# Design review: a minibinder for a nucleoside triphosphate pyrophosphatase

Target, from a Gammaproteobacteria bacterium: MVQIILASTSPSRRRILEDLRLPFVATPPVFDEIRNKDALPADLALSNGMGKALSISEDLPPHHWVLGSDQVAFNDEGERFHKASSLEDAEHQLTRCAGHWLHFATSLAIVQGGTVLFKHVEQYSVKFRAMTPSAIRDYVLAEQPVGCAGSFKAETAGWRLFSDASGRDIRSLYGLPILALFDFADEQKVRLPYQGIDDRPRR

Starting binder, 81 residues: RRKLKVVAVTAKLKLNEEKDITVKLKDLGETLDVTVKADSDGKLDVTLSGDAADKVFVLAVLNVATGKLIVYVFYKVDINQ

Computed backbone of the complex, before any changes:
Amino acid sequence: MVQIILASTSPSRRRILEDLRLPFVATPPVFDEIRNKDALPADLALSNGMGKALSISEDLPPHHWVLGSDQVAFNDEGERFHKASSLEDAEHQLTRCAGHWLHFATSLAIVQGGTVLFKHVEQYSVKFRAMTPSAIRDYVLAEQPVGCAGSFKAETAGWRLFSDASGRDIRSLYGLPILALFDFADEQKVRLPYQGIDDRPRR
Amino acid sequence: RRKLKVVAVTAKLKLNEEKDITVKLKDLGETLDVTVKADSDGKLDVTLSGDAADKVFVLAVLNVATGKLIVYVFYKVDINQ
Repeated sequence: MVQIILASTSPSRRRILEDLRLPFVATPPVFDEIRNKDALPADLALSNGMGKALSISEDLPPHHWVLGSDQVAFNDEGERFHKASSLEDAEHQLTRCAGHWLHFATSLAIVQGGTVLFKHVEQYSVKFRAMTPSAIRDYVLAEQPVGCAGSFKAETAGWRLFSDASGRDIRSLYGLPILALFDFADEQKVRLPYQGIDDRPRR
Repeated sequence: RRKLKVVAVTAKLKLNEEKDITVKLKDLGETLDVTVKADSDGKLDVTLSGDAADKVFVLAVLNVATGKLIVYVFYKVDINQ
């Protein structure tokens, strides 16, 4: 049985593991994220996910799996989308999304004792509805998505903006590829623990 | 007190070829020699040598369509200078 260490400060990634009843410890990574405009989105997401996990794994016991992840949003023209810095910036980014696909490359790296055991990039895509400036403004005022990747909150009202979606794992859109984690655990014949069963004191 | 740092080096690599890259890790005062071989499917084989070889982790990624190779070298340094 392995213990999960999440190399992340993301509340969204923590919630994904909590909702799945996976016991874990969250540890902030000690790694400055790579900002390379020449890298493909999938490669950048993978490089940063690996860096996060590697930054804390070398000093851990060998029975831990350290999970690292990063996410890069981009459109069909290769333009990247970032966390909105203001409500005005969110409106501008959503205007660019209206009627178009937005793609998310989300990485999962699993590291044990400084060794990378697994690396994967999951793609999830959403297509935005045709939206008027007033509809965009109404959404932005209601949700105030400052600091949100792609200028929307997919966990809440952001789905009101989509007309289509494509991808096998919706949790990768929220920040963490989970089916890939379970596929890897199965391949390694490793049982992942349940919170409330495997972490309870015995009488 | 160790921080993980990364250096990226860009090069060209075609399928069924190999490329030798020397990476200077100025923070360590050491060099790393990286050999990257691409097979016909674009799978990469990475070989490390030099004094820094046991102090790094290397990720090589190849865009097969353009032949652009990026080699990321991860290494730890002491934060206190």

The site spans the target's loop residues V30 to L40 and the helix from D43 to S55, with E58 and V116 nearby. The binder covers it with strands 1, 5 and 6. All structures and binding outcomes here are computed, not measured. Each candidate is compared with the template, the best design so far, and every change is to the binder.

## 1. L4T+F57Q

On a quick pass, L4T+F57Q is predicted to help binding greatly, and it becomes the template. On strand 1, T4 keeps the backbone hydrogen bond to target V30 and still touches F31 and S55, but leaves G51 and L54. On strand 5, Q57 gives up target M50 and V116, stays against L54 and hydrogen-bonds to the G114 backbone. Binder F74 now reaches M50 and L54, so less bulk may let the sheet settle closer. Neither change can be credited alone.

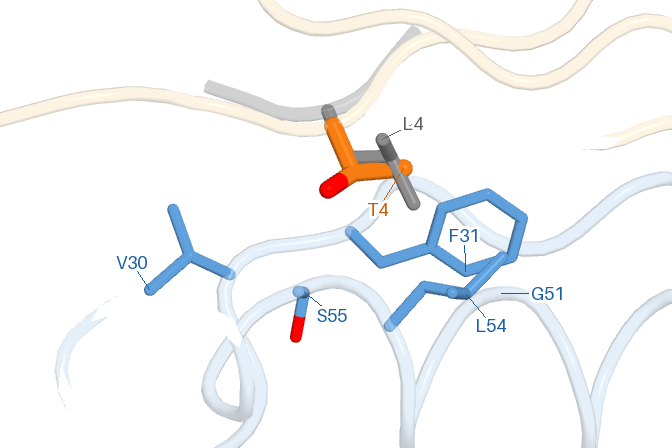
L4T beside target V30, F31, G51, L54 and S55, with the old side chain gray, the new one orange and target residues blue. Here and below, any dashes link polar atoms that lie close in one sampled model; the discussion ignores those that don't recur across predictions.

## 2. F74Y

Per the model, F74Y probably boosts affinity by a large margin, and it is carried forward. The strand 6 ring still lies on target F31, M50, G51 and L54, and now hydrogen-bonds to the S47 backbone. The added hydroxyl plausibly anchors it, outweighing the loss of binder R2 and K76 contacts with target E58.

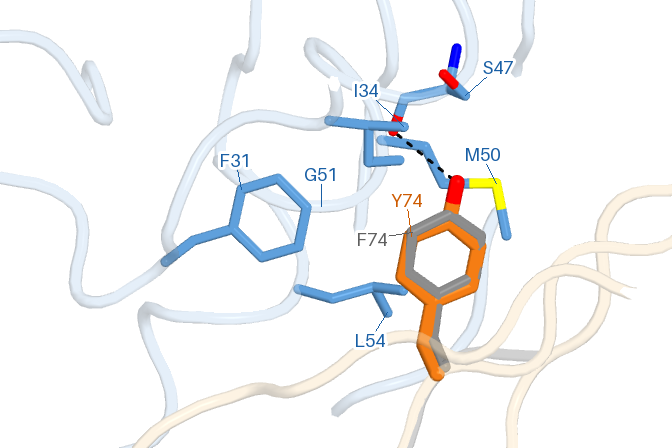
F74Y among target F31, S47, M50, G51 and L54.

## 3. R2Y+K68F+I70L

R2Y+K68F+I70L is predicted to compromise affinity severely and is dropped. Position 2 only grazes the target with either side chain. On strand 6, F68 loses the salt bridge to target D38 and L70 loses A39, while binder N63 leaves target L40. This end of the sheet appears to loosen.

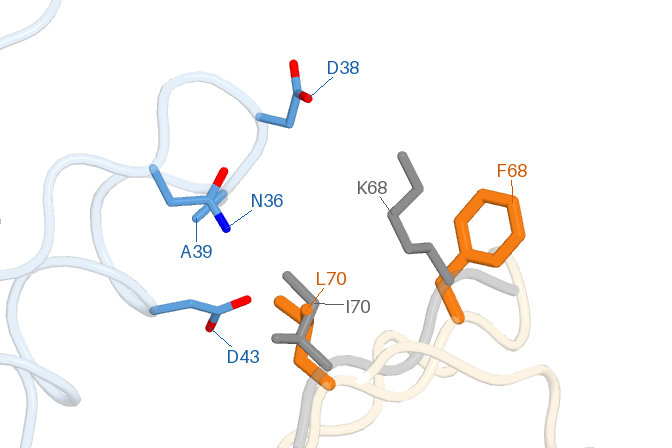
K68F and I70L near target N36, D38, A39 and D43.

## 4. L59V

Given L59V, the model expects diminished binding, so leucine stays. On strand 5, it spans target L46, S47, M50 and K119. Valine keeps the last two and adds V116, but the pose shifts and target D43 and L40 lose their contacts. The shorter side chain seems unable to reach along the helix.

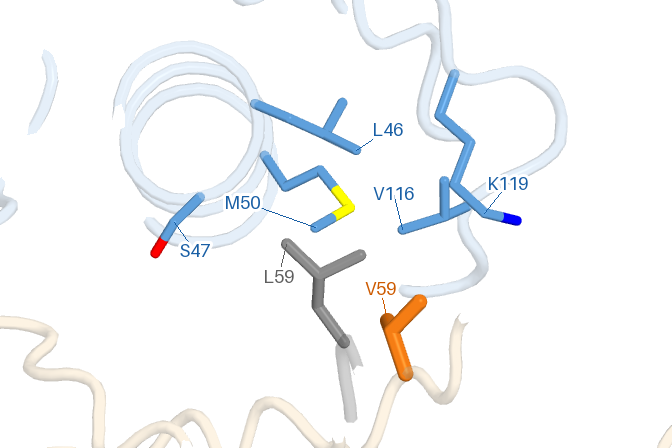
L59V with target L46, S47, M50, V116 and K119.

## 5. N63D+Y74E+K76R

N63D+Y74E+K76R seems to hurt predicted binding badly and is set aside. The binder adopts a different pose. D63 moves from target L40 to I34 and R35, R76 loses the hydrogen bond to the L54 backbone, and E74 pairs with K119. Replacing a ring on a largely nonpolar patch with a charge is a likely cause, though it is not isolated.

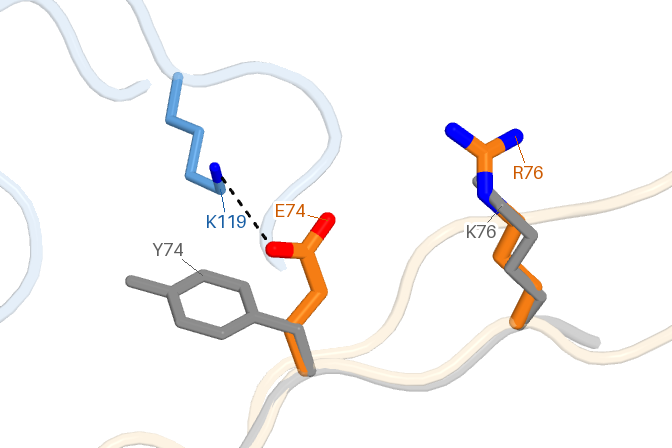
Y74E and K76R with target K119, the old binder laid onto the new pose.

## 6. R1K+L59F

The model indicates that R1K+L59F probably lowers affinity sharply, and the template stands. Loop position 1 still only brushes target E58, and F59 touches the same residues as leucine. Binder N63 loses target L40, but the contacts hardly explain so large a drop.

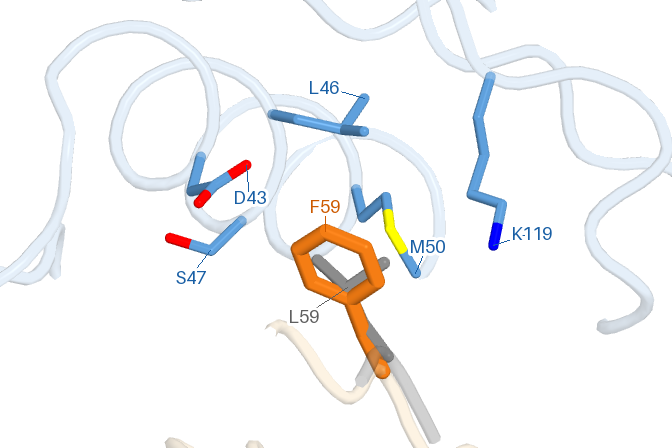
L59F against target D43, L46, S47, M50 and K119.

## 7. V61F+K68L+D78P

V61F+K68L+D78P is predicted to boost affinity and becomes the template. On strand 5, F61 keeps target D43 and extends to L46, a plausible nonpolar gain. L68 gives up the salt bridge to target D38, and position 78 has no stable contact before or after. Binder R2 regains target E58, while T4 loses its backbone bond to target V30. The credit cannot be divided yet.

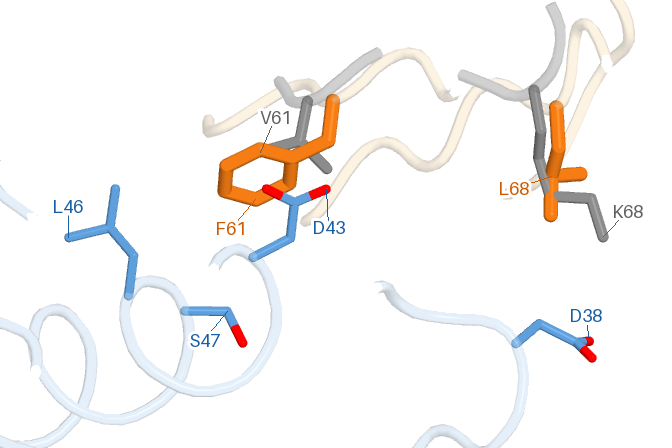
V61F and K68L near target D38, D43, L46 and S47.

## 8. K3W+T4K+I70H

With K3W+T4K+I70H, the model expects greatly diminished binding, and the changes are dropped. W3 trades the salt bridge with target D32 for contact with V30, and K4 moves from F31 to L54. H70 leaves target A39 and hydrogen-bonds to N36 and the D38 backbone. These new bonds apparently do not offset the losses, which include the binder's R2 salt bridge and K76 hydrogen bond.

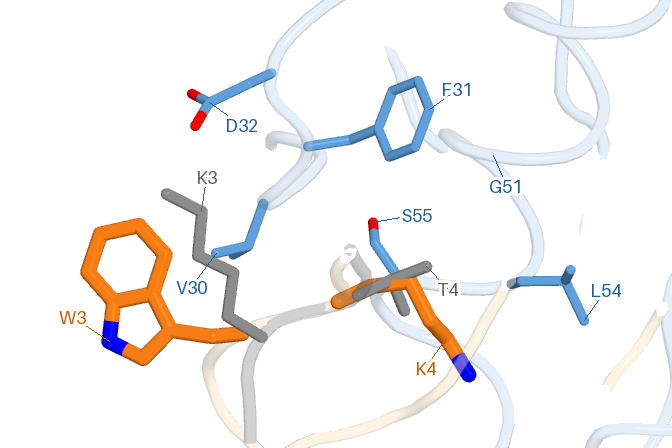
K3W and T4K beside target V30, F31, D32, L54 and S55.

## 9. L59H

At first look, L59H seems to hurt binding in the model, so leucine remains. Of leucine's target partners, histidine keeps only M50, which binder Y74 now loses. A polar ring appears to fit this mostly nonpolar spot poorly.

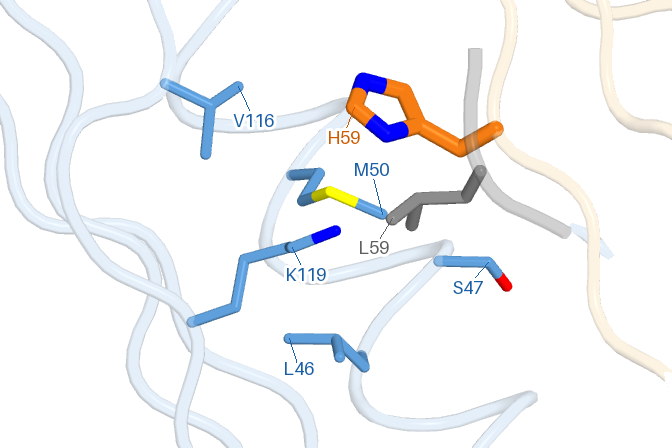
L59H with target L46, S47, M50, V116 and K119.

## 10. Y72F

Per the model, Y72F probably lowers affinity steeply, and it is not kept. On strand 6, Y72 rests on target I34 and S47 and hydrogen-bonds to N36. Without the hydroxyl, the binder docks differently, and F72 takes the patch that binder Y74 held. The bond to N36 may help fix the sheet's position.

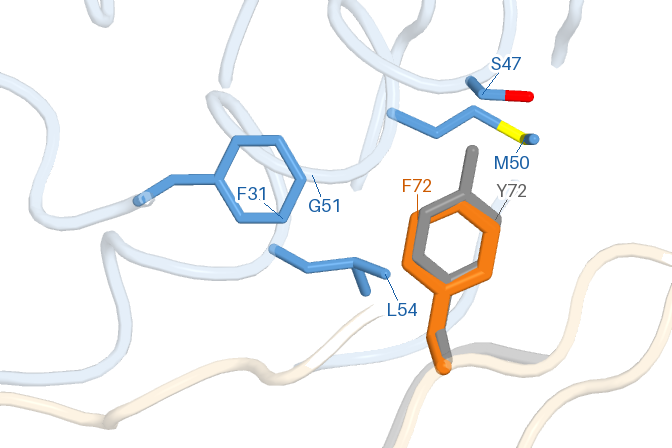
Y72F with target F31, S47, M50, G51 and L54, the old binder laid onto the new pose.

## 11. F61A+L68M+I70F

F61A+L68M+I70F is predicted to compromise affinity heavily and is discarded. A61 no longer reaches target L46, and M68 finds no lasting partner. F70 adds target N36 and D38 to A39, but binder Y72 loses its bond to N36. The larger ring may intrude there, although the loss at 61 could matter as much.

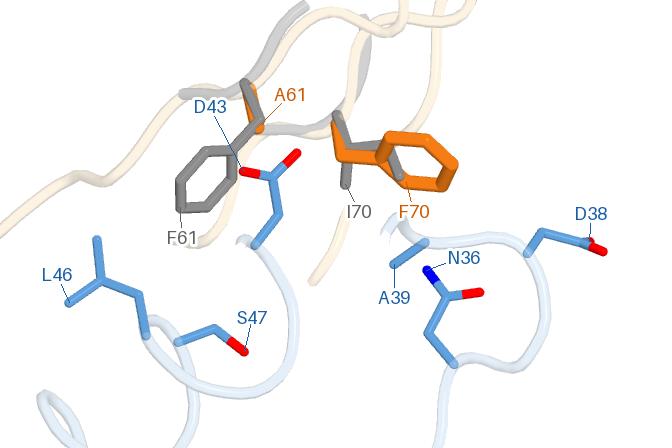
F61A and I70F near target N36, D38, A39, D43 and L46.

## 12. V7A+F61V

Given V7A+F61V, the model expects much weaker binding, so the template holds. V61 keeps target D43 but loses L46. Position 7 on strand 1 stays clear of the target, which points toward the lost ring, though an effect of A7 on the binder's fold cannot be excluded.

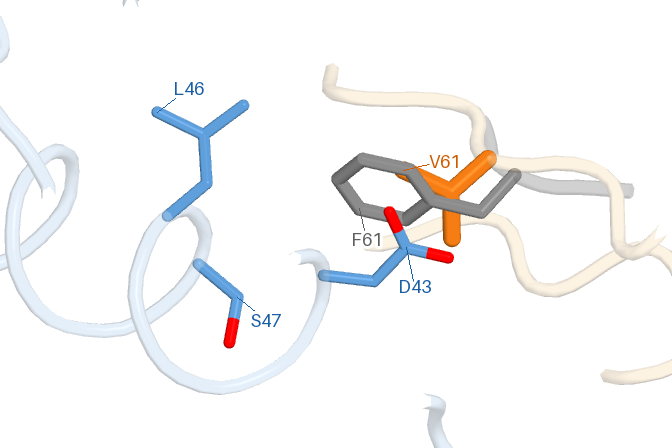
F61V against target D43, L46 and S47.

## 13. K3L

On a quick pass, K3L seems neutral for predicted binding, and the template keeps lysine. Leucine exchanges the salt bridge with target D32 for nonpolar contact with V30. The two appear to be worth about the same.

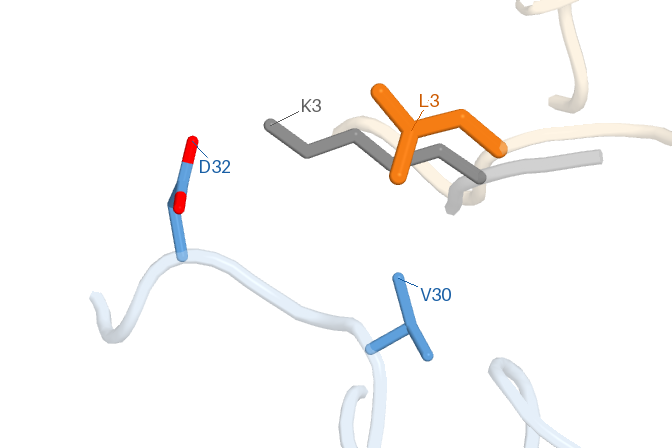
K3L beside target V30 and D32.

## 14. L68F+I70V

According to the model, L68F+I70V probably lowers affinity a great deal, and it is dropped. F68 loses even the faint contact with target D38, and the shorter V70 no longer holds A39. This resembles candidate 3, but both carry F68, so position 70 cannot take all the blame.

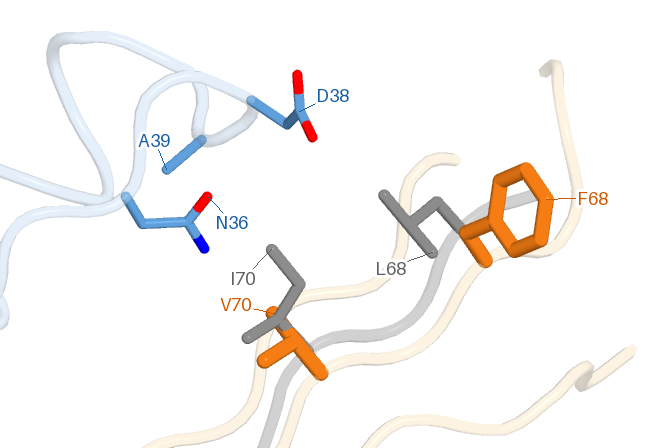
L68F and I70V near target N36, D38 and A39.

## 15. L59M+L68F

L59M+L68F is predicted to compromise affinity markedly and is not adopted. M59 retains target L46, M50 and K119 but loses S47, while F68 skims D38 as leucine did. Flexible methionine may fit less snugly, but these small contact differences leave the size of the drop unexplained.

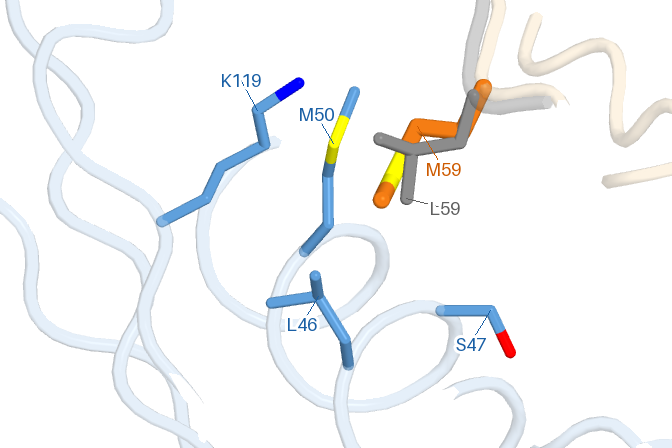
L59M with target L46, S47, M50 and K119.

## 16. L59V+Y74H

Given L59V+Y74H, the model expects greatly diminished binding, and the template is unchanged. It cannot place this binder with confidence, so no new contacts can be read. Both original side chains lie on target S47 and M50, and shrinking them together may remove too much of the interface's center.

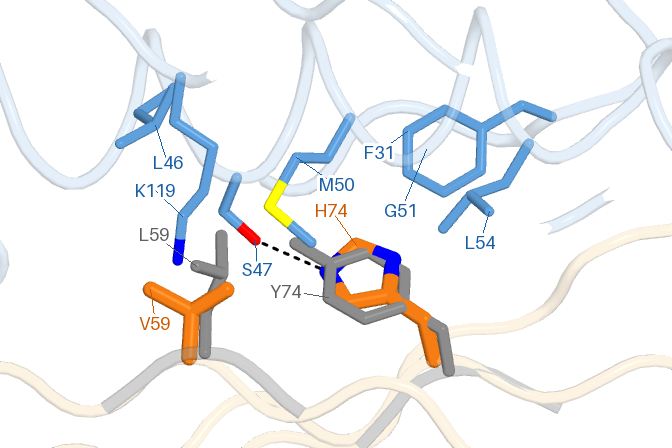
L59V and Y74H with target F31, L46, S47, M50, L54 and K119.

## 17. F61I

F61I seems to hurt predicted binding, so phenylalanine stays. Like valine and alanine, isoleucine touches target D43 but misses L46. As a lone change, it gives the clearest support for the ring's reach mattering here.

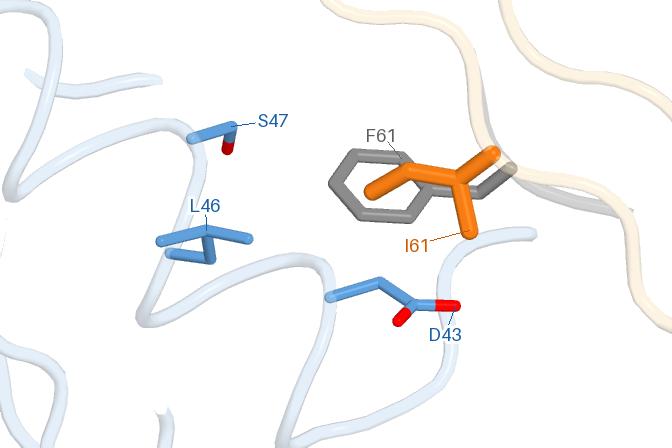
F61I against target D43, L46 and S47.

## The resulting design

The overall best is candidate 7, carrying L4T+F57Q+V61F+K68L+F74Y+D78P. Its predicted binding is far better than that of the starting binder, and its interface is modelled with confidence.

Final binder: RRKTKVVAVTAKLKLNEEKDITVKLKDLGETLDVTVKADSDGKLDVTLSGDAADKVQVLAFLNVATGLLIVYVYYKVPINQ

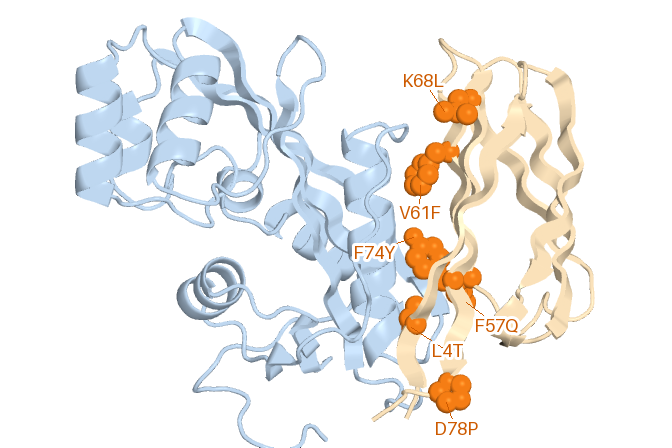
The final complex, with the target pale blue, the binder pale orange and side chains that differ from the start as orange spheres.

## What this target wants

The predictions favor nonpolar coverage of the target helix, anchored by two tyrosine hydroxyls. Binder Y74 covers target F31, M50, G51 and L54 and bonds to the S47 backbone, while binder Y72 rests on target I34 and bonds to N36. Phenylalanine does much worse at either position. Position 59 favors leucine, spanning target L46, S47, M50 and K119, and position 61 favors a ring long enough to reach target L46.

Around that center, the favored design pairs a small T4 against target F31 with a polar Q57 bonding to the target's G114 backbone. It keeps I70 on target A39, since every candidate altering it does far worse, though always alongside other changes. Position 3 accepts lysine or leucine.

The predictions argue against valine or histidine at 59 and smaller side chains at 61. On evidence from combined changes only, they also disfavor phenylalanine or methionine at 59, glutamate or histidine at 74, and phenylalanine at 68.